Mutating an antibody Fv against a bacterial S4 domain protein

The target was a bacterial RNA-binding S4 domain-containing protein: MLELKIKDDFIKLGQAMKLADLVDSGVDAKLVIQDGQVSVNGEAEYQRGKKLRDGDIFEFDGTQVKVVSREA

The starting Fv, numbered sequentially along its heavy (H:) and light (L:) chains: VH: QVQLVQSGAEVKKPGSSVKVSCKASGGDLDDARIHWVRQAPGQGLEYLGYIVLGYELTNYNEKFKGRVTITADKSTSTAYMELSSLRSEDTAVYYCARQALDDDDEDKDYWGQGTMVTVSS VL: DVVMTQSPLSLPVTLGQPASISCRSSQSLLSLLRDRYLYWFQQRPGQSPRRLIYKASNLASGVPDRFSGSGSGTDFTLKISRVEAEDVGVYYCMQSRRGRRTFGQGTKLEIK

This is the structural model for those sequences.
């Protein structure tokens, strides 16, 4: 499981996917999220703007990513 | 204008390590992904890995896992690639390349000038 | 791993004539949302590589429109409508699916 250290209290799902290199652009993130191909904490997520916080897990195309705060 | 300036050529002995720097300047460098690619003399391109500046997020080609370490210093906008346990087959030109993480800036491409690393006894 | 296979590996071309380079991936690069993870790079003699094409068919900034990319799935093509002297160099395809990047072997384009 990949860990994604974030700078702030949260990161938006679309930005998180791009930062984790699951997609090459924000447009690609929007398309796969709106098509229901991305889950957050085991449930399909349809909003690119979904805020992810420390401990949240998102998944796309067989890759799971855990969001981790920098203070840890 | 974004520019990537790499450190100078190096000659190394087998078994030693090399650390190549890549300084990014100009434009918005926050959160950029810096890729590392090498090319042995007369050969094709080979991908090594990347770091995301500001997040220190790394990803390595499995072929080089355990020998390559990619780091960054956000305060100087500099990425570093260190390759350990050098062998003669590691002789190559090492390139860095910048990928912006800003929204839809995917049509731009910036490369360093390359750093020749020669491994010989 | 995804293997990228280019043909031809050597491409002598008469100045002003078209050129075509093929790239085949061992696995499909197309997603349900038509995201193609295929890129083309050019390396002129003595220079750093530069990106020509992203997402199979989009021209990178500053690339002349005599270059074009096409294909999907496993089969991709780079075309030059009229080869110019400045096009001499080695051309590479690369795939980036799931953040894993692999290059083709390269195609050396020469003016005969």
């Amino acid at each position: 499981m990949l860990e994604l250290k974030i700078k702030d209290d949260f990161i938006k799902l679309g930005q998180a996917m791009k930062l984790a290199d699951l997609v090459d652009s924000g447009v690609d993130a929007k398309l796969v999220i709106q098509d229901g191909q991305v889950s957050v904490n085991g449930e399909a997520e349809y909003q690119r703007g979904k805020k992810l916080r420390d401990g949240d897990i998102f998944e796309f195309d067989g890759t799971q990513v855990k969001v981790v705060s920098r203070e840890a | 204008q974004v520019q990537l300036v790499q450190s100078g050529a190096e000659v190394k002995k087998p078994g030693s390590s090399v650390k190549v720097s890549c300084k990014a300047s100009g434009g918005d460098l926050d959160d950029a992904r810096i890729h590392w690619v090498r090319q042995a003399p007369g050969q094709g391109l080979e991908y090594l890995g990347y770091i995301v500046l500001g997040y220190e997020l790394t990803n390595y080609n499995e072929k080089f896992k355990g020998r390559v370490t990619i780091t960054a210093d956000k305060s100087t906008s500099t990425a570093y690639m260190e390759l350990s346990s050098l062998r003669s087959e590691d002789t190559a030109v090492y390139y860095c390349a910048r990928q912006a993480l800003d929204d839809d800036d995917e049509d731009k491409d910036y490369w360093g000038q390359g750093t020749m690393v020669t491994v010989s006894s | 791993d995804v293997v990228m296979t280019q043909s031809p590996l050597s491409l002598p071309v008469t100045l002003g004539q078209p050129a075509s380079i093929s790239c085949r991936s061992s696995q499909s690069l197309l997603s349900l949302l038509r995201d193609r993870y295929l890129y083309w790079f050019q390396q002129r003699p003595g220079q750093s590589p530069r990106r020509l094409i992203y997402k199979a068919s989009n021209l990178a900034s500053g690339v002349p429109d005599r270059f074009s990319g096409s294909g999907s799935g496993t089969d991709f093509t780079l075309k030059i409508s009229r080869v110019e002297a400045e096009d001499v160099g080695v051309y590479y395809c690369m795939q980036s699916r799931r953040g894993r990047r692999t290059f083709g072997q390269g195609t050396k384009l020469e003016i005969k």

Every structure was predicted, and every effect came from comparing those predictions rather than from measurement.

The first candidate, L:R101I, replaced a CDR-L3 arginine that formed a salt bridge with target D21. It was predicted to leave the Fv less able to bind than the starting design, which remained the running best. Isoleucine found no steady contact, the pose shifted, and H:R33 lost its hydrogen bond to the backbone of target L19. The charge pair probably helped position both chains.

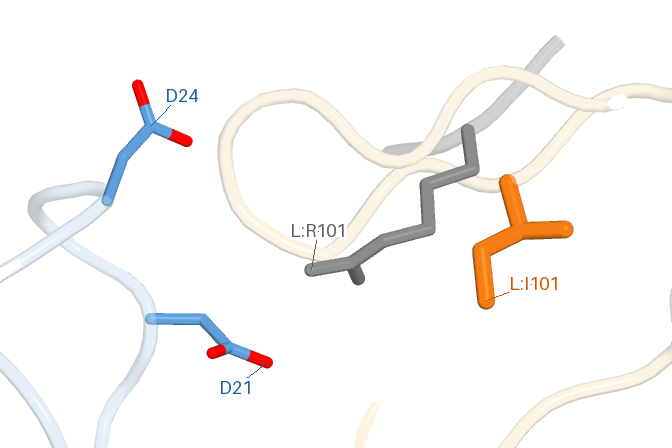
L:R101I near target D21 and D24, with the old side chain gray, the new one orange and target residues blue. Only one of the repeated predictions is pictured each time, with dashes for its possible hydrogen bonds; the discussion ignores those that don't recur across predictions.

Next came H:G54P+L:S31L+L:L32T. H:G54 had grazed target K7 and R70, L:S31 had no steady contact, and L:L32 lay against target Q37. After these mutations the target was predicted to be bound better, and the candidate became the running best. L:L31 settled against target V23, D28, V32 and F60, while H:P54 and L:T32 made only glancing contacts. Covering that largely hydrophobic patch with leucine plausibly helped, though no mutation was tested alone.

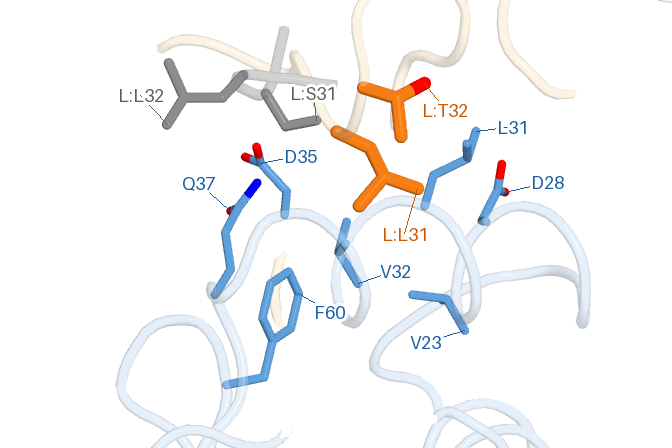
L:S31L+L:L32T with target V23, D28, L31, V32, Q37 and F60.

L:R98L removed a CDR-L3 arginine that held target D61 through packing, a salt bridge and a hydrogen bond to its backbone. In the prediction, this made for a far worse binder than the running best. Leucine rested on target F60 and D61, while H:L101 and H:D103 in CDR-H3 lost contacts. A nonpolar group beside an aspartate, with no compensating charge, was probably costly.

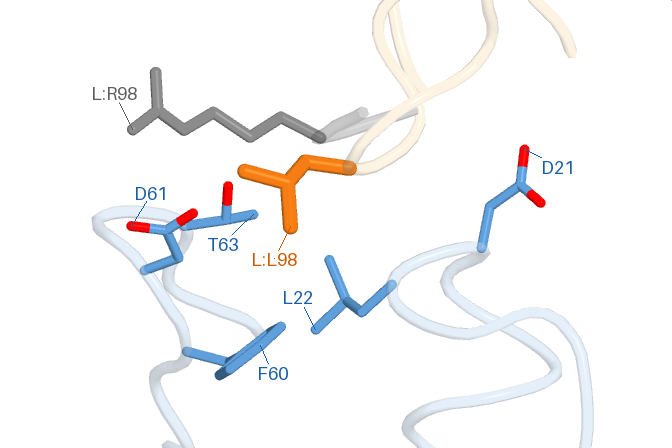
L:R98L with target F60, D61 and T63.

H:Y55D+L:T32H changed a CDR-H2 tyrosine lying on target L19 and a CDR-L1 threonine that skimmed target L31 and V32. Predicted binding strength seemed about level with the running best, which was kept. The H:D55 backbone hydrogen-bonded to target R70, and L:H32 packed against target L31 and D35. These gains may have offset the lost aromatic packing.

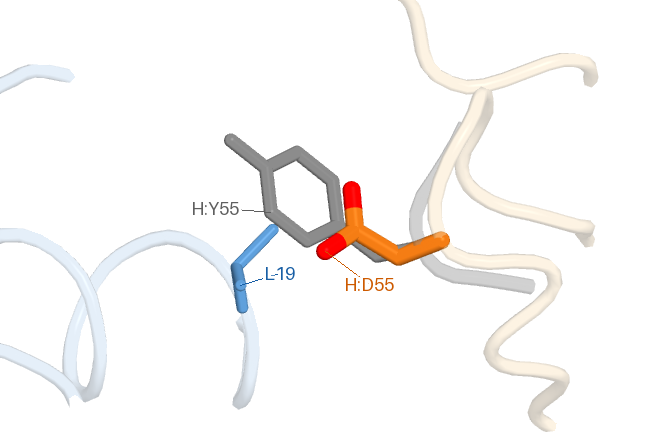
H:Y55D near target L19, with the old binder laid onto the new pose.

L:R98G removed the side chain that gripped target D61 altogether. It was expected to improve binding and was carried forward. The glycine backbone hydrogen-bonded to target T63, and CDR-H2 gained hydrogen bonds from H:Y50 to the target A20 backbone, from the H:P54 backbone to target R70, and between the backbones of H:Y55 and target K5. Since leucine had also removed the charge, the benefit likely came from glycine's small size or flexibility letting the Fv sit more snugly.

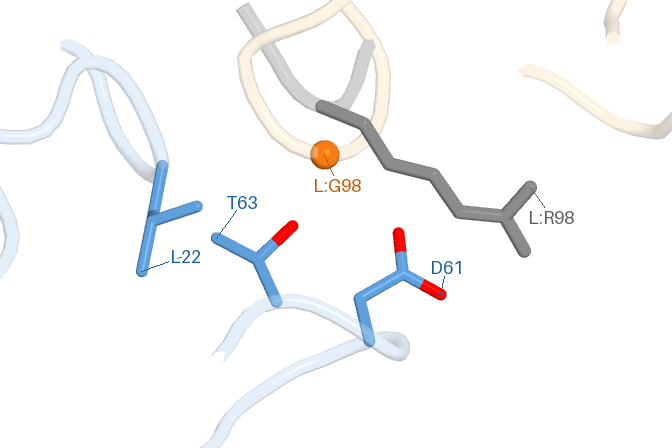
L:R98G with target L22, D61 and T63.

H:R33N shortened a CDR-H1 arginine that packed and paired with target D21 and hydrogen-bonded to the backbones of target K18 and L19. The variant was predicted to be far less able to bind than the running best. Asparagine scarcely reached target D21, and H:Y55 lost its hydrogen bonds to target K5 and Q15. The site appeared to need arginine's reach and charge.

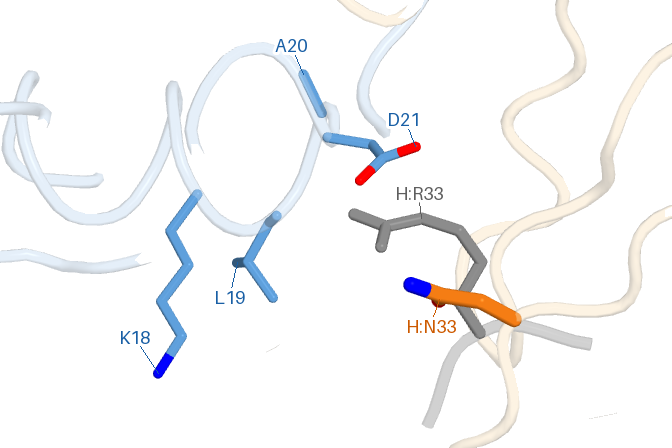
H:R33N with target K18, L19, A20 and D21.

L:G98V put a branched side chain where the glycine backbone bonded to target T63. Following this mutation, the target was expected to be bound far worse than by the running best. Valine made no steady contact, and the backbone bond between H:Y55 and target K5 disappeared. This again suggested that bulk here disturbed the seating of the heavy chain.

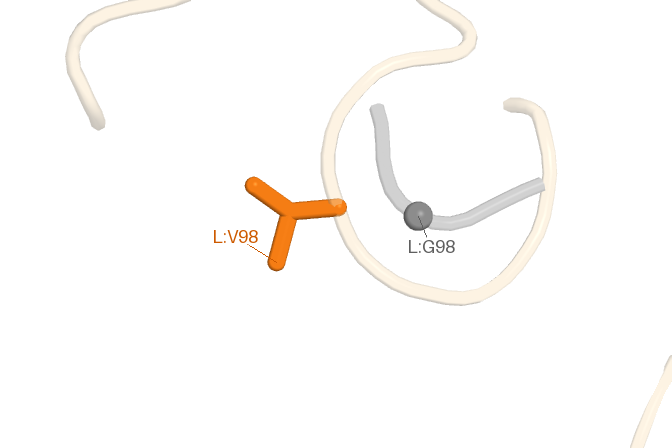
L:G98V, with the old binder laid onto the new pose and no target residue close enough to draw.

H:T58I+H:E106L altered a CDR-H2 threonine that brushed target L2 and a CDR-H3 glutamate close to the like-charged target D24. The pair made for a better predicted binder and became the running best. Both new side chains touched the target only lightly, but H:Y50 now packed against target A20, and L:G99 bonded backbone to backbone with target D21. Relief of charge repulsion was a likely contributor, although the mutations were not separated.

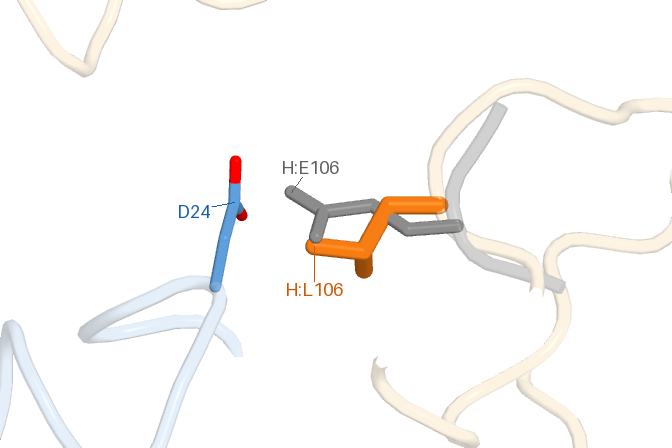
H:E106L beside target D24.

H:I58T+L:T32G+L:G98R+L:G99S changed two residues with marginal contacts and two glycines with backbone hydrogen bonds, L:G98 to target D61 and T63 and L:G99 to target D21. Computed binding strength seemed far lower than for the running best. L:R98 regained its salt bridge with target D61, but L:S99 only grazed target D21, and H:Y50 let go of target A20. Losing the glycines probably cost more than the salt bridge returned, though the other mutations could have contributed.

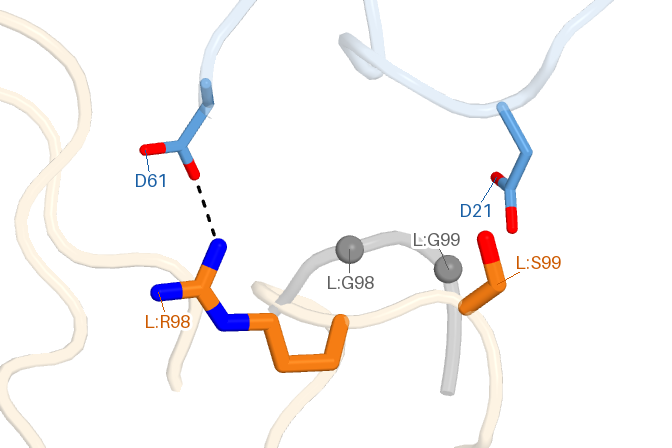
L:G98R+L:G99S near target D21 and D61, with the old binder laid onto the new pose.

L:L30V+L:D35S replaced two CDR-L1 residues that had no steady target contact. The pair was expected to leave binding about as it was, so the running best stood. L:S35 hydrogen-bonded to target D28 and L:V30 stayed unengaged, while L:R100 lost its bond to the target D61 backbone. Gains and losses apparently cancelled.

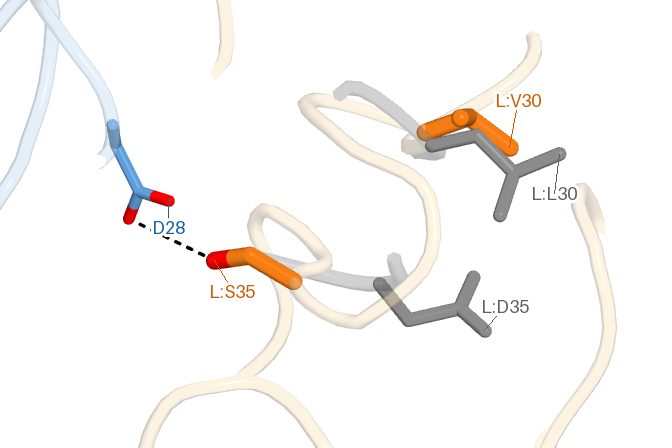
L:L30V+L:D35S with target D28.

In H:I58D+L:R97K, the old isoleucine had skimmed target L2 and E3, and the old arginine had packed and formed a salt bridge with target D61. The variant was modelled as less able to bind than the running best. Lysine kept the packing without the bridge, H:D58 brushed target L2, and H:E56 lost its salt bridge with target K5. Either lost pairing, or the added acid in CDR-H2, might have been responsible.

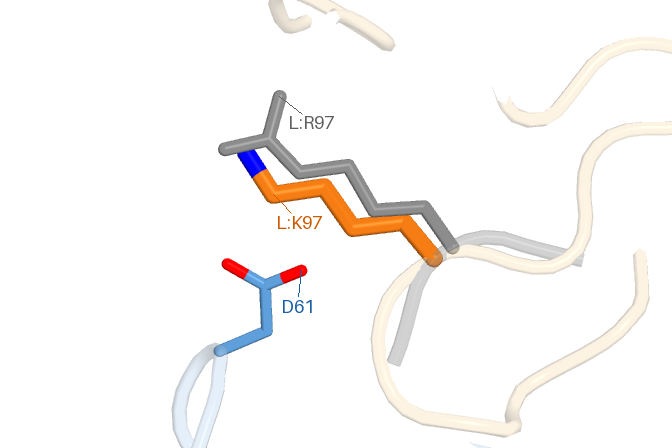
L:R97K beside target D61.

H:R33K+L:R36H+L:R101N exchanged three salt-bridging arginines, with H:R33 and L:R101 paired to target D21 and L:R36 to target D28. Afterwards the target was predicted to be bound far worse than by the running best. Neither new light-chain residue made steady contact. H:K33 kept the salt bridge but not the bonds to the backbones of target K18 and L19. Lysine apparently could not match arginine's spread of hydrogen-bond donors, though its share of the loss was unresolved.

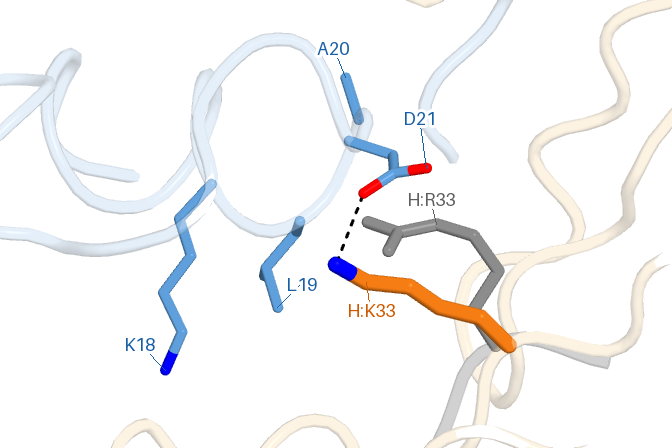
H:R33K with target K18, L19, A20 and D21.

H:I58T+L:R36F+L:N58D+L:G99S followed. L:R36 had paired with target D28 and L:G99 with the target D21 backbone, while the other two had little or no contact. The set made for a far worse modelled binder than the running best. L:F36 and L:D58 found no steady partner. L:S99 packed and hydrogen-bonded with target D21, but CDR-H2 lost packing against target L2, K5 and A20. The missing salt bridge and a more crowded CDR-L3 were both plausible causes.

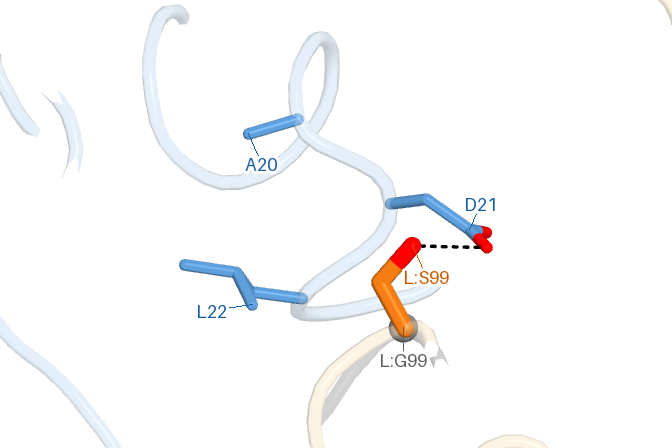
L:G99S with target A20, D21 and L22.

In H:L53A+L:Y37H+L:A60S+L:R97K, only two of the old residues had steady contacts: L:Y37 hydrogen-bonded to the target L22 backbone, and L:R97 packed and paired with target D61. Predicted binding strength seemed higher, and this became the running best. L:H37 hydrogen-bonded to target D61, L:K97 only packed there, and H:A53 and L:S60 stayed unengaged. Histidine may have compensated for the lost salt bridge, but the contacts did not clearly explain the gain.

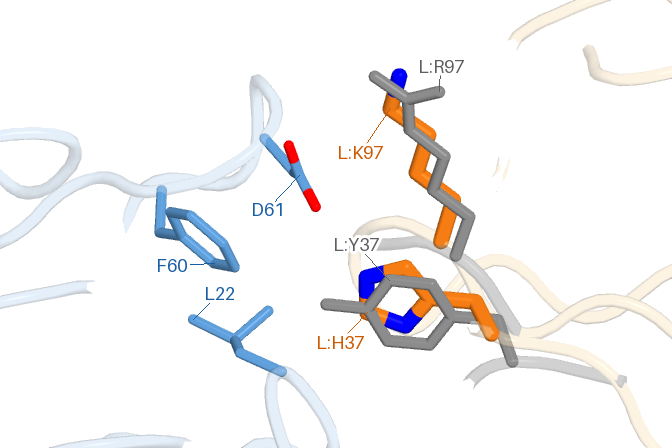
L:Y37H+L:R97K with target L22, F60 and D61.

H:Y55W+H:E56D+L:D35K+L:G98D came next. H:Y55 had lain on target L4 and L19, H:E56 paired with target K5 and R70, L:D35 sat near the like-charged target D28, and L:G98 bonded to target T63. The set was expected to weaken binding greatly against the running best. H:W55 also reached target I6 but lacked tyrosine's backbone bond to target K5. H:D56 kept both salt bridges, and L:K35 gained one with target D28. However, L:D98 pressed against target D61, which lost its bonds to L:H37 and L:R100. Repulsion and crowding there probably outweighed the gains.

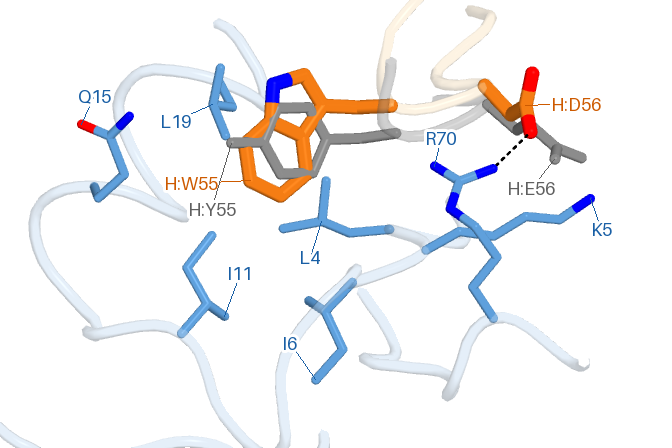
H:Y55W+H:E56D with target L4, K5, I6, L19 and R70.

The overall best carried H:L53A+H:G54P+H:T58I+H:E106L and L:S31L+L:L32T+L:Y37H+L:A60S+L:R97K+L:R98G. It was predicted to bind far better than the start, with a confidently modelled interface.

Its sequence: VH: QVQLVQSGAEVKKPGSSVKVSCKASGGDLDDARIHWVRQAPGQGLEYLGYIVAPYELINYNEKFKGRVTITADKSTSTAYMELSSLRSEDTAVYYCARQALDDDDLDKDYWGQGTMVTVSS VL: DVVMTQSPLSLPVTLGQPASISCRSSQSLLLTLRDRHLYWFQQRPGQSPRRLIYKASNLSSGVPDRFSGSGSGTDFTLKISRVEAEDVGVYYCMQSKGGRRTFGQGTKLEIK

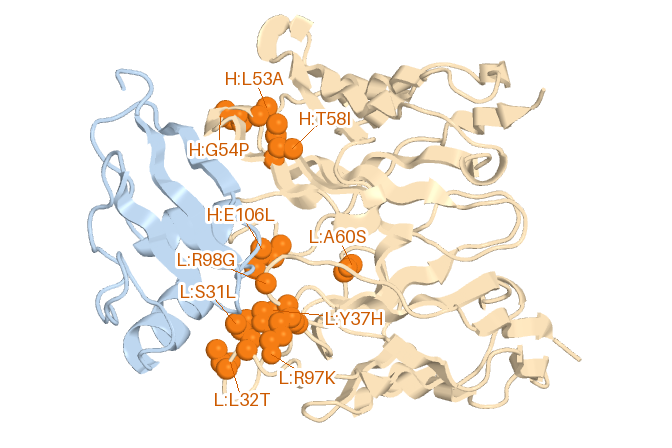
The final complex, with the target pale blue, the binder pale orange and side chains that differ from the start as orange spheres.

The predictions favored arginines at H:R33 and L:R101 around target D21, with H:R33 also bonding to the neighboring target backbone. They favored glycine at L:G98, which outperformed arginine, leucine and valine in single mutations. Evidence from combined mutations, and so less certain, supported keeping L:G99 small and L:R36 positive, a hydrophobic L:L31 on target V32 and F60, a hydrogen-bonding L:H37 at target D61, and an uncharged H:L106 beside target D24. CDR-H2 supplied a broad surface, with aromatic and aliphatic H:Y50, H:Y55 and H:L57 covering target L2, L4, L19 and A20, and acidic H:E56 pairing with target K5 and R70. The predictions disfavored stripping the arginines from target D21, placing acids beside the target's aspartates, and adding side chains to the CDR-L3 glycines, even when that bought a salt bridge.